Sequential edits to a nanobody against a PIN domain-containing protein

The target was a PIN domain-containing protein from Gammaproteobacteria, and the binder was a nanobody. Residues are numbered sequentially along each chain as shown.

Target sequence: MTQAQWVVDASALLAAIHNEPGGTYVQQSIDHCVISAVNWSEVLQKLDKSGVEVNKIDTSLKALGLTVTNFTEEDAHLSASLWATCKVLGLSLADRACLATAIRLRTKVITADHAWKKLEIDIQIHLIR

Starting nanobody sequence: QVQLVETGGGLVQAGGSLRLSCAASGRTFSDLAMAWFRQAPGTEREFVALIMRFGKTKYADSVKGRFVISRDNDKNMAYLQMNSLKSEDTAIYYCGATDRIIFSPRIPPETFAYWGQGTQVTVSS

Co-folded model of the target and the binder:
């Protein structure tokens, strides 16, 4: 049987890493979480900026079951197609990479960004807080 | 593998109301996005309204504020409530369904794999 998976953006994963409000949901389900390599780079950049040893976090989260998935050519096409829907909310290319990944995997997305509730997209948006 | 049957069409005077129904069968209804399109003689099929699997809706500008799309997953039904009808609303109305994920603001008919046979709506002056 295939284990259920869902996509997290950088905000949701950082909330789990830093024990922010709502981060427990992601912590308790980390082995179900998939993150795009694009959003993974955002997480790693913020951790490096704050002095965290990035390689230890990378190893630890993957050992707990986090999946990092590549940004594919299909994701590039989906991200481009998402621009019109996302631009009115100011969502970045990285945000569209996250949404593209959720479309490709046909699953929900987990975020801390309340702006995503306004998206006119047929994907389930789960707000951690 | 999905069958769609529209009902509720008919003749109505301008300013009146009509409610269209679309009964779906053959597949889990909650997995489908549902839409209404319409076609007047000599024209292309035109987008009217969409309701996504998780309840978000979109409308053509020409019907915003007058038409309301809804769904009842327990009854496998989609509905189009049409209020303040105008003569230019006269058309055959088609129910469409897709299991594709909707994420673009443009909703061309090619998005939808399944169609009903249509129901005539005629708005008289």
């Amino acid at each position: 049987m295939t284990q259920a998976q869902w996509v997290v953006d950088a905000s949701a994963l950082l909330a789990a890493i830093h024990n922010e409000p709502g981060g427990t949901y992601v912590q308790q389900s980390i082995d179900h979480c998939v993150i795009s390599a694009v959003n993974w780079s955002e997480v790693l950049q913020k951790l490096d900026k704050s002095g965290v040893e990035v390689n230890k976090i990378d190893t630890s989260l993957k050992a707990l079951g986090l999946t990092v998935t590549n940004f594919t050519e299909e994701d590039a096409h989906l991200s481009a197609s998402l621009w019109a829907t996302c631009k009115v909310l100011g969502l970045s290319l990285a945000d569209r990479a996250c949404l593209a990944t959720a479309i490709r995997l046909r699953t929900k997305v987990i975020t801390a960004d309340h702006a995503w509730k306004k998206l006119e997209i047929d994907i389930q948006i789960h707000l951690i807080r | 593998q999905v069958q769609l049957v529209e009902t509720g069409g008919g003749l109505v005077q301008a300013g009146g109301s009509l409610r269209l129904s679309c009964a779906a069968s053959g597949r889990t209804f909650s997995d489908l996005a549902m839409a209404w399109f319409r076609q007047a003689p000599g024209t292309e099929r035109e987008f009217v309204a969409l309701i996504m699997r998780f309840g978000k809706t979109k409308y053509a500008d020409s019907v915003k504020g007058r038409f309301v799309i809804s769904r009842d997953n327990d009854k496998n039904m989609a509905y189009l409530q049409m209020n303040s009808l105008k003569s230019e609303d006269t058309a055959i109305y088609y129910c469409g369904a897709t299991d594709r994920i909707i994420f673009s603001p443009r909703i061309p008919p090619e998005t939808f794999a399944y169609w009903g046979q249509g129901t005539q709506v005629t708005v008289s002056s």

Binding was never measured here: the structures and the effects of the edits alike are computed, the output of a structure prediction model.

1. Trial 1 paired R53E in CDR2 with F103S in CDR3, and the pair was expected to hurt binding badly. In the starting design, the binder's R53 formed a salt bridge with the target's D122 and hydrogen-bonded to that residue's backbone, although it also sat near the like-charged R106. The binder's F103 lay against L78, S81, L82 and I103 on the target's helices and I121 in a loop, while its backbone hydrogen-bonded to T85. With both edits, the model gave no placement reliable enough to read new contacts. The likely reason is that E53 would bring negative charge towards D122 while S103 is too small and polar to replace the aromatic ring, but the two effects cannot be separated. The starting design remained the working design.

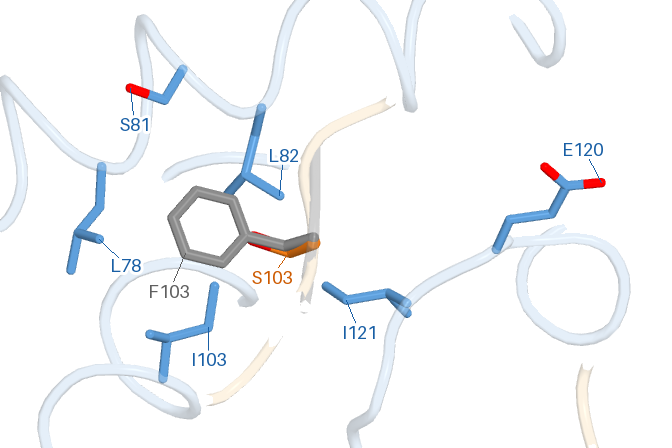
F103S laid onto the earlier design's pose, with the old side chain in gray, the new one in orange and the target's L78, S81, L82, I103, E120 and I121 in blue. The close-ups each come from a single predicted structure, whose polar contacts are dashed; the text goes by what most predictions agree on, which may be fewer bonds.

2. Trial 2 made two edits in CDR3, I101P and P105F. Together they were expected to hurt badly, and the working design was kept. The binder's I101 had touched the target's I103, R106, D122 and I123, and P105 had rested against A84 on a helix. Neither new residue could be placed with confidence, so their contacts are unknown. Proline restricts the backbone, which may have disturbed the loop, but the larger side chain at position 105 could equally have contributed.

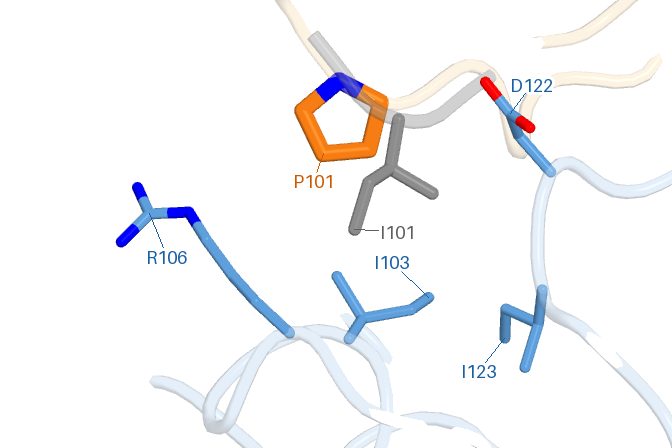
I101P, shown with the target's I103, R106, D122 and I123.

3. Trial 3 turned to CDR2 with F54Q and K56Y, a combination expected to hurt, though less severely than the earlier pairs. In the working design, F54 covered the target's I123 and Q124 and made a backbone hydrogen bond to D122. K56 lay against L119, and its side chain hydrogen-bonded to the backbone of K117 and L119. The model found no dependable position for either replacement. Glutamine is more polar than phenylalanine, and tyrosine lacks lysine's positive charge; either change may have mattered, and the trial does not say which. Neither edit was carried forward.

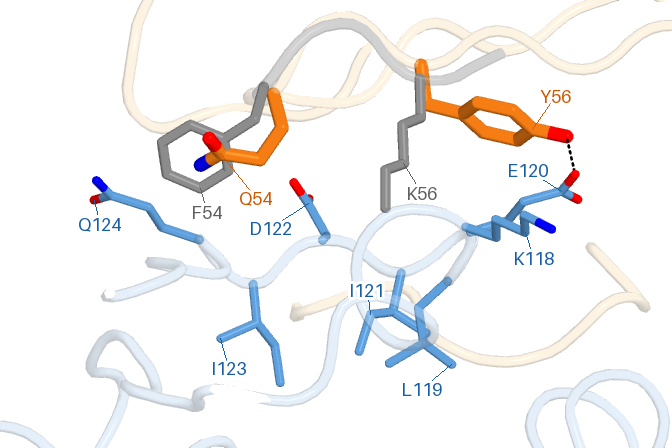
F54Q and K56Y, shown with the target's K118, L119, E120, I121, D122, I123 and Q124.

4. In trial 4, F54P in CDR2 was combined with I101F in CDR3. The pair was expected to hurt badly, so the working design again stayed as it was. Both original side chains had touched the target's I123, with F54 also reaching Q124 and I101 reaching I103, R106 and D122. No trustworthy contacts could be assigned to P54 or F101. The proline may have restricted CDR2, and the phenylalanine may have been too bulky for the place held by I101, but the loss cannot be assigned to one edit.

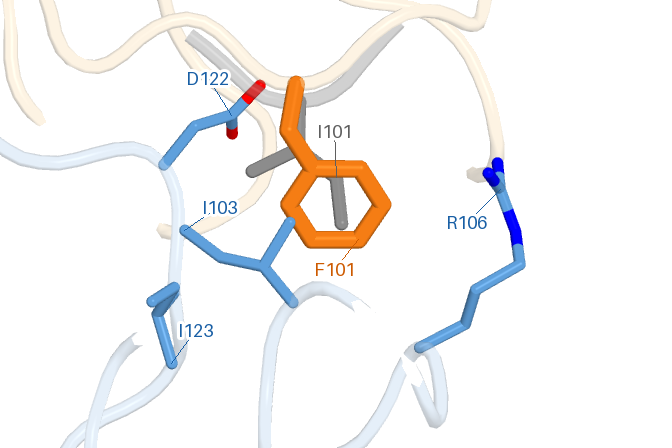
I101F, shown with the target's I103, R106, D122 and I123.

5. Trial 5 made a single edit, F103Y, and it was expected to help. The new tyrosine kept every listed contact of the phenylalanine: L78, S81, L82, I103 and I121 on the target, plus the backbone hydrogen bond to T85. Tyrosine preserves the aromatic ring and adds a hydroxyl group, which may suit a surface that mixes greasy residues with the polar S81. No new hydrogen bond was seen, however, so the contacts alone do not account for the gain. Y103 was carried forward in the new working design.

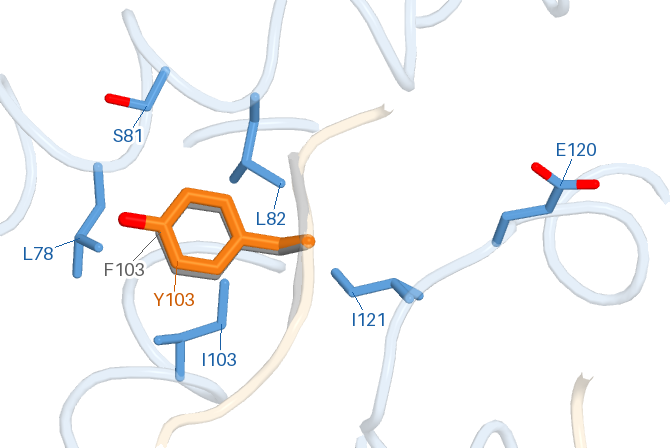
F103Y, shown with the target's L78, S81, L82, I103, E120 and I121.

6. Trial 6 tested I101L on its own, and the edit was expected to hurt. Isoleucine had touched the target's I103, R106, D122 and I123; leucine kept only I103 and R106. Elsewhere, the side chain of the binder's R53 lost its hydrogen bond to the backbone of D122. The two residues are equally greasy but differ in shape, so the branching of isoleucine probably suited this spot better. I101 was retained.

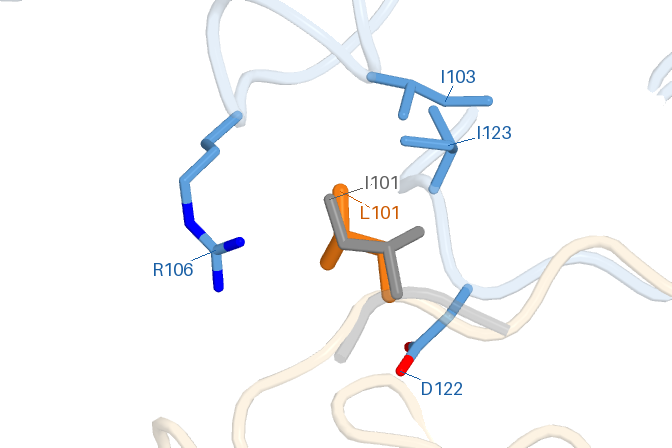
I101L, shown with the target's I103, R106, D122 and I123.

7. Trial 7 changed the neighboring CDR3 residue with R100K, which was expected to make little difference. Neither the arginine nor the lysine had a steady contact with the target. Since the edit also preserved the positive charge, a nearly neutral result is unsurprising. The working design kept R100.

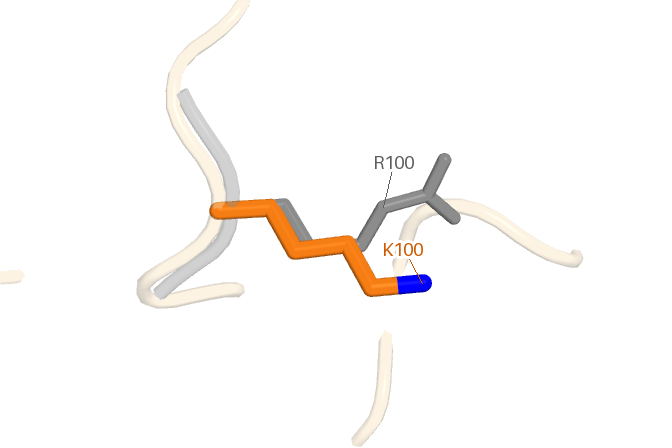
R100K, with no target residue close enough to be drawn.

8. Trial 8 returned to position 103 with Y103H, and here too the predicted effect was close to nil. Histidine gave up the contact with the target's L78 but held on to S81, L82, I103 and I121, as well as the backbone hydrogen bond to T85. It also formed a hydrogen bond to S81, and the side chain of the binder's S104 gained one to the backbone of S81. These polar gains may have offset the lost greasy contact. With no clear advantage, the edit was not adopted, and Y103 stayed.

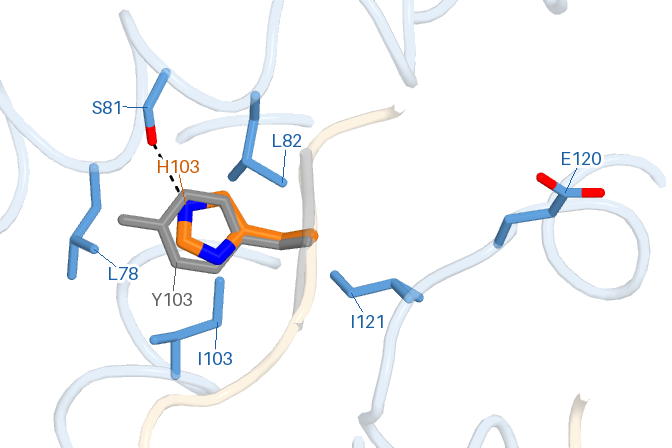
Y103H, shown with the target's L78, S81, L82, I103, E120 and I121.

9. Trial 9 combined D99T and S104K in CDR3, and the pair was expected to help. T99 kept the backbone hydrogen bond that D99 had made to the target's R106. At position 104, serine had only grazed T85, and lysine made similarly slight contact with S81 and T85. These small changes do not explain the gain, nor do they show which edit was responsible. Both T99 and K104 entered the working design.

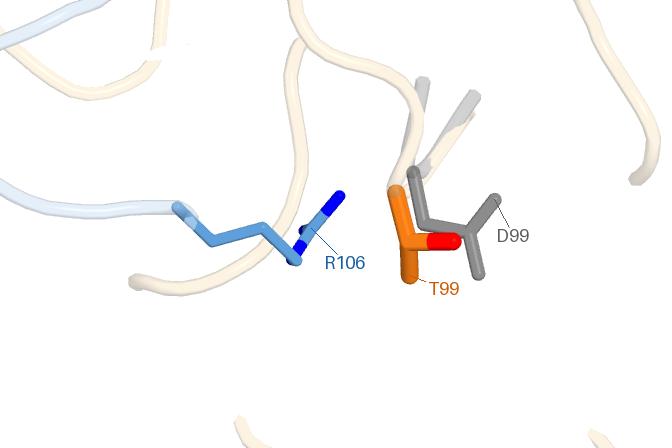
D99T, shown with the target's R106.

10. Trial 10 placed a small polar residue at position 101 through I101S, and was expected to hurt badly. The isoleucine's contacts with the target's I103, R106, D122 and I123 shrank to faint touches on I103 and D122. Serine is probably too short and too polar to fill the space between the binder and these residues. The working design kept I101.

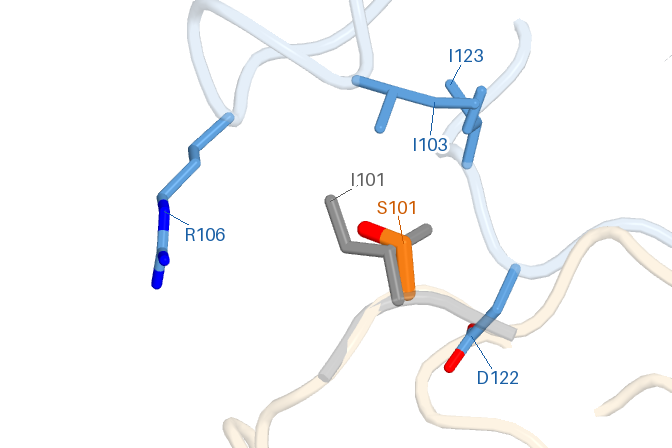
I101S, shown with the target's I103, R106, D122 and I123.

11. Trial 11 introduced a negative charge in CDR2 with F54E, an edit that was expected to hurt. In the working design, F54 touched the target's D122, I123 and Q124 and made a backbone hydrogen bond to D122. Glutamate kept only the contact with Q124, and the side chain of the binder's R53 lost its hydrogen bond to the backbone of D122. Repulsion between E54 and the acidic D122 is a likely cause. F54 was kept.

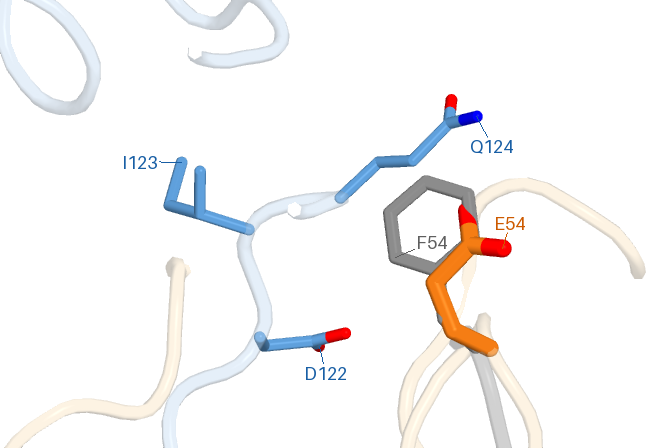
F54E, shown with the target's D122, I123 and Q124.

12. Trial 12 put leucine at two CDR3 positions at once, I101L and Y103L, and the pair was expected to hurt. L101 touched only D122 of the four target residues that I101 had reached. L103 kept L82, I103 and the backbone hydrogen bond to T85, and gained I123, but lost L78, S81 and I121. K104 now lay against S81, while T99 lost its backbone hydrogen bond to R106 and R53 lost its side-chain hydrogen bond to the backbone of D122. R53 also moved away from the like-charged R106. Leucine may not replace the aromatic ring at 103, but with 101 changed as well, the blame cannot be divided. Neither leucine was carried forward.

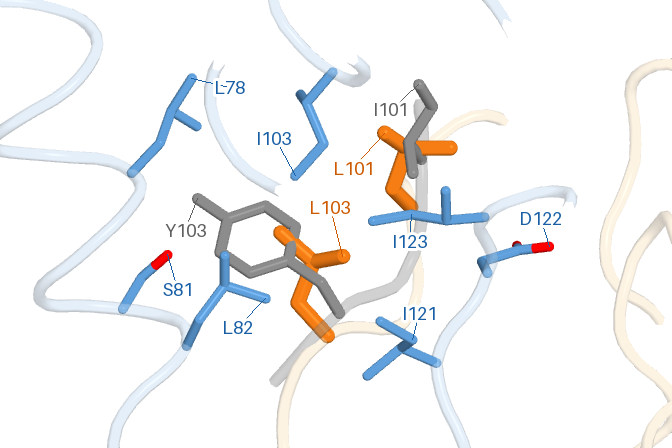
Y103L and I101L, shown with the target's L78, S81, L82, I103, I121, D122 and I123.

13. Trial 13 made the edit F54I in CDR2, which was expected to help. Isoleucine kept the contacts with the target's D122 and I123 and the backbone hydrogen bond to D122, but gave up Q124. Nearby, the side chain of the binder's K56 exchanged a hydrogen bond to the backbone of K117 for one to the backbone of I121. A compact, greasy side chain may suit I123 well without needing to reach Q124. I54 joined the working design.

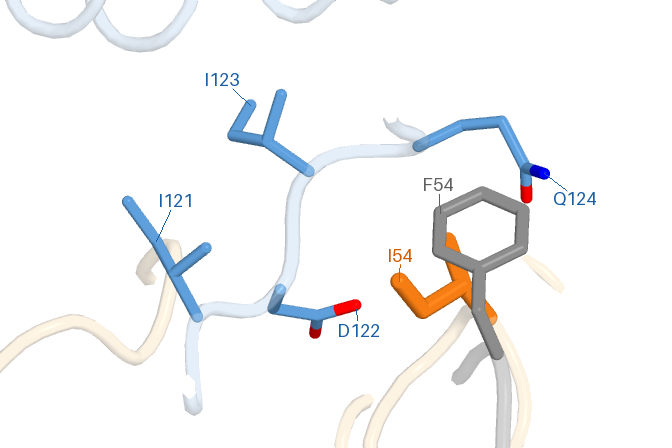
F54I, shown with the target's I121, D122, I123 and Q124.

14. Trial 14 tested M52H, also in CDR2, and the edit was expected to hurt badly. Both the methionine and the histidine touched the target's I121 and D122, so the listed contacts do not explain so large a loss. One possibility is that the more polar histidine was a poorer partner for I121. M52 remained in place.

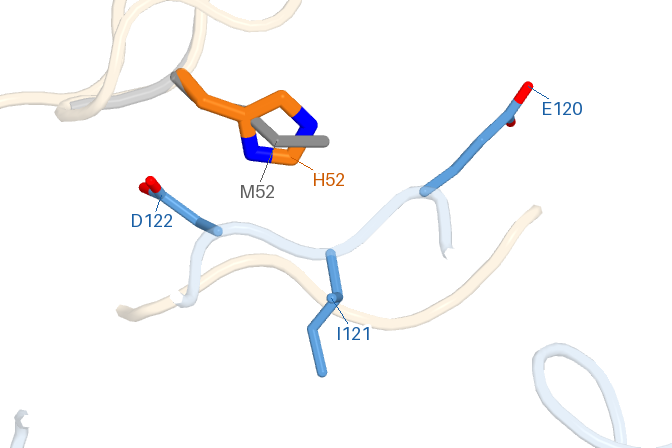
M52H, shown with the target's E120, I121 and D122.

15. Trial 15 made the CDR3 edit I102Y, which was expected to hurt. The binder's residue 102 and the target's D122 were joined backbone to backbone by a hydrogen bond, and this survived the edit. The loss must therefore come from something the contacts do not show; the greater bulk of tyrosine is one possible cause. I102 was kept.

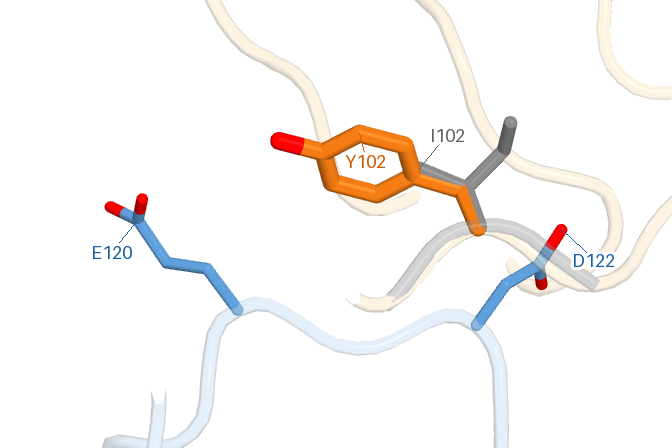
I102Y, shown with the target's E120 and D122.

16. Trial 16 came back to position 52 with M52L, and this edit was expected to hurt. Leucine still touched the target's I121 and D122, but the surroundings changed: K58 lost its salt bridge with E120, and K56 traded its hydrogen bond to the backbone of I121 for one to the backbone of K117. The lost salt bridge offers a plausible reason. The working design kept M52.

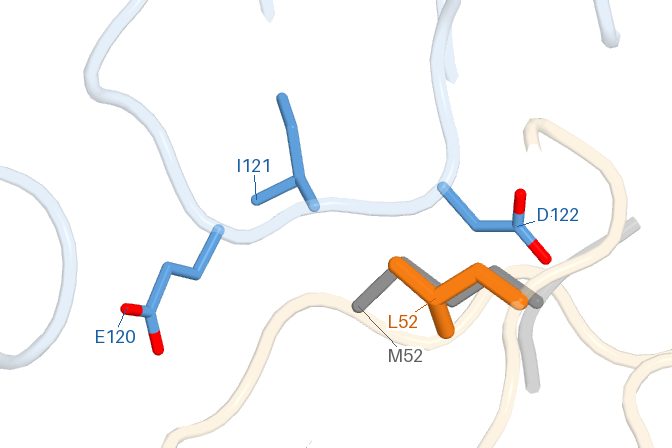
M52L, shown with the target's E120, I121 and D122.

The best design overall was therefore the one reached in trial 13, carrying F54I, D99T, F103Y and S104K. Its predicted binding was far better than that of the starting design, and the model placed its interface with confidence.

Final nanobody sequence: QVQLVETGGGLVQAGGSLRLSCAASGRTFSDLAMAWFRQAPGTEREFVALIMRIGKTKYADSVKGRFVISRDNDKNMAYLQMNSLKSEDTAIYYCGATTRIIYKPRIPPETFAYWGQGTQVTVSS

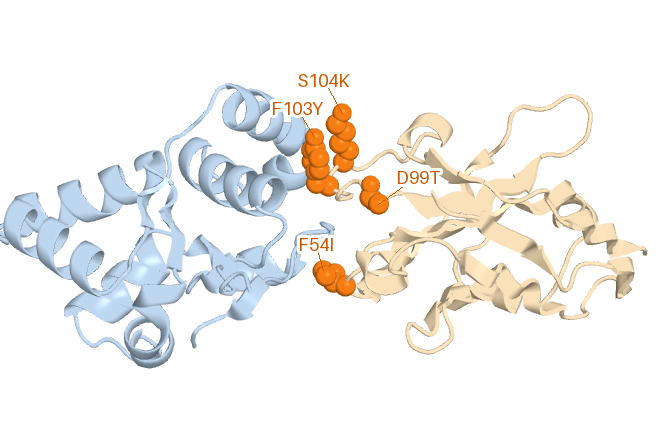
The whole final complex, with the target in pale blue, the binder in pale orange and the side chains that differ from the start as orange spheres.

What the predictions favor for this target is a greasy CDR3 set against its helices and a CDR2 that follows the loop from L119 to I123. Position 103 calls for an aromatic ring facing L78, S81, L82, I103 and I121: tyrosine was favored over phenylalanine, and histidine was about equal to tyrosine. Serine and leucine appeared there only in losing pairs, so the case against them is less certain. Position 101 favors isoleucine, since leucine and serine each hurt when tested alone; proline and phenylalanine failed only in company. Isoleucine is also the better choice at 102, where tyrosine hurt despite an unchanged hydrogen bond.

In CDR2, position 54 favors a greasy side chain, with isoleucine ahead of phenylalanine. Glutamate is best avoided beside D122, while glutamine and proline remain doubtful because each was tested with another edit. Methionine is preferred at 52 over both leucine and histidine. The positive charges at 53, 56 and 58 are worth keeping for their predicted bonds to the acidic D122 and E120 and to the loop's backbone, although R53 and K56 were changed only in pairs and K58 was never changed. At the edge, threonine at 99 and lysine at 104 are favored as a pair, position 100 tolerates either arginine or lysine, and P105 was tested too little to support a firm rule.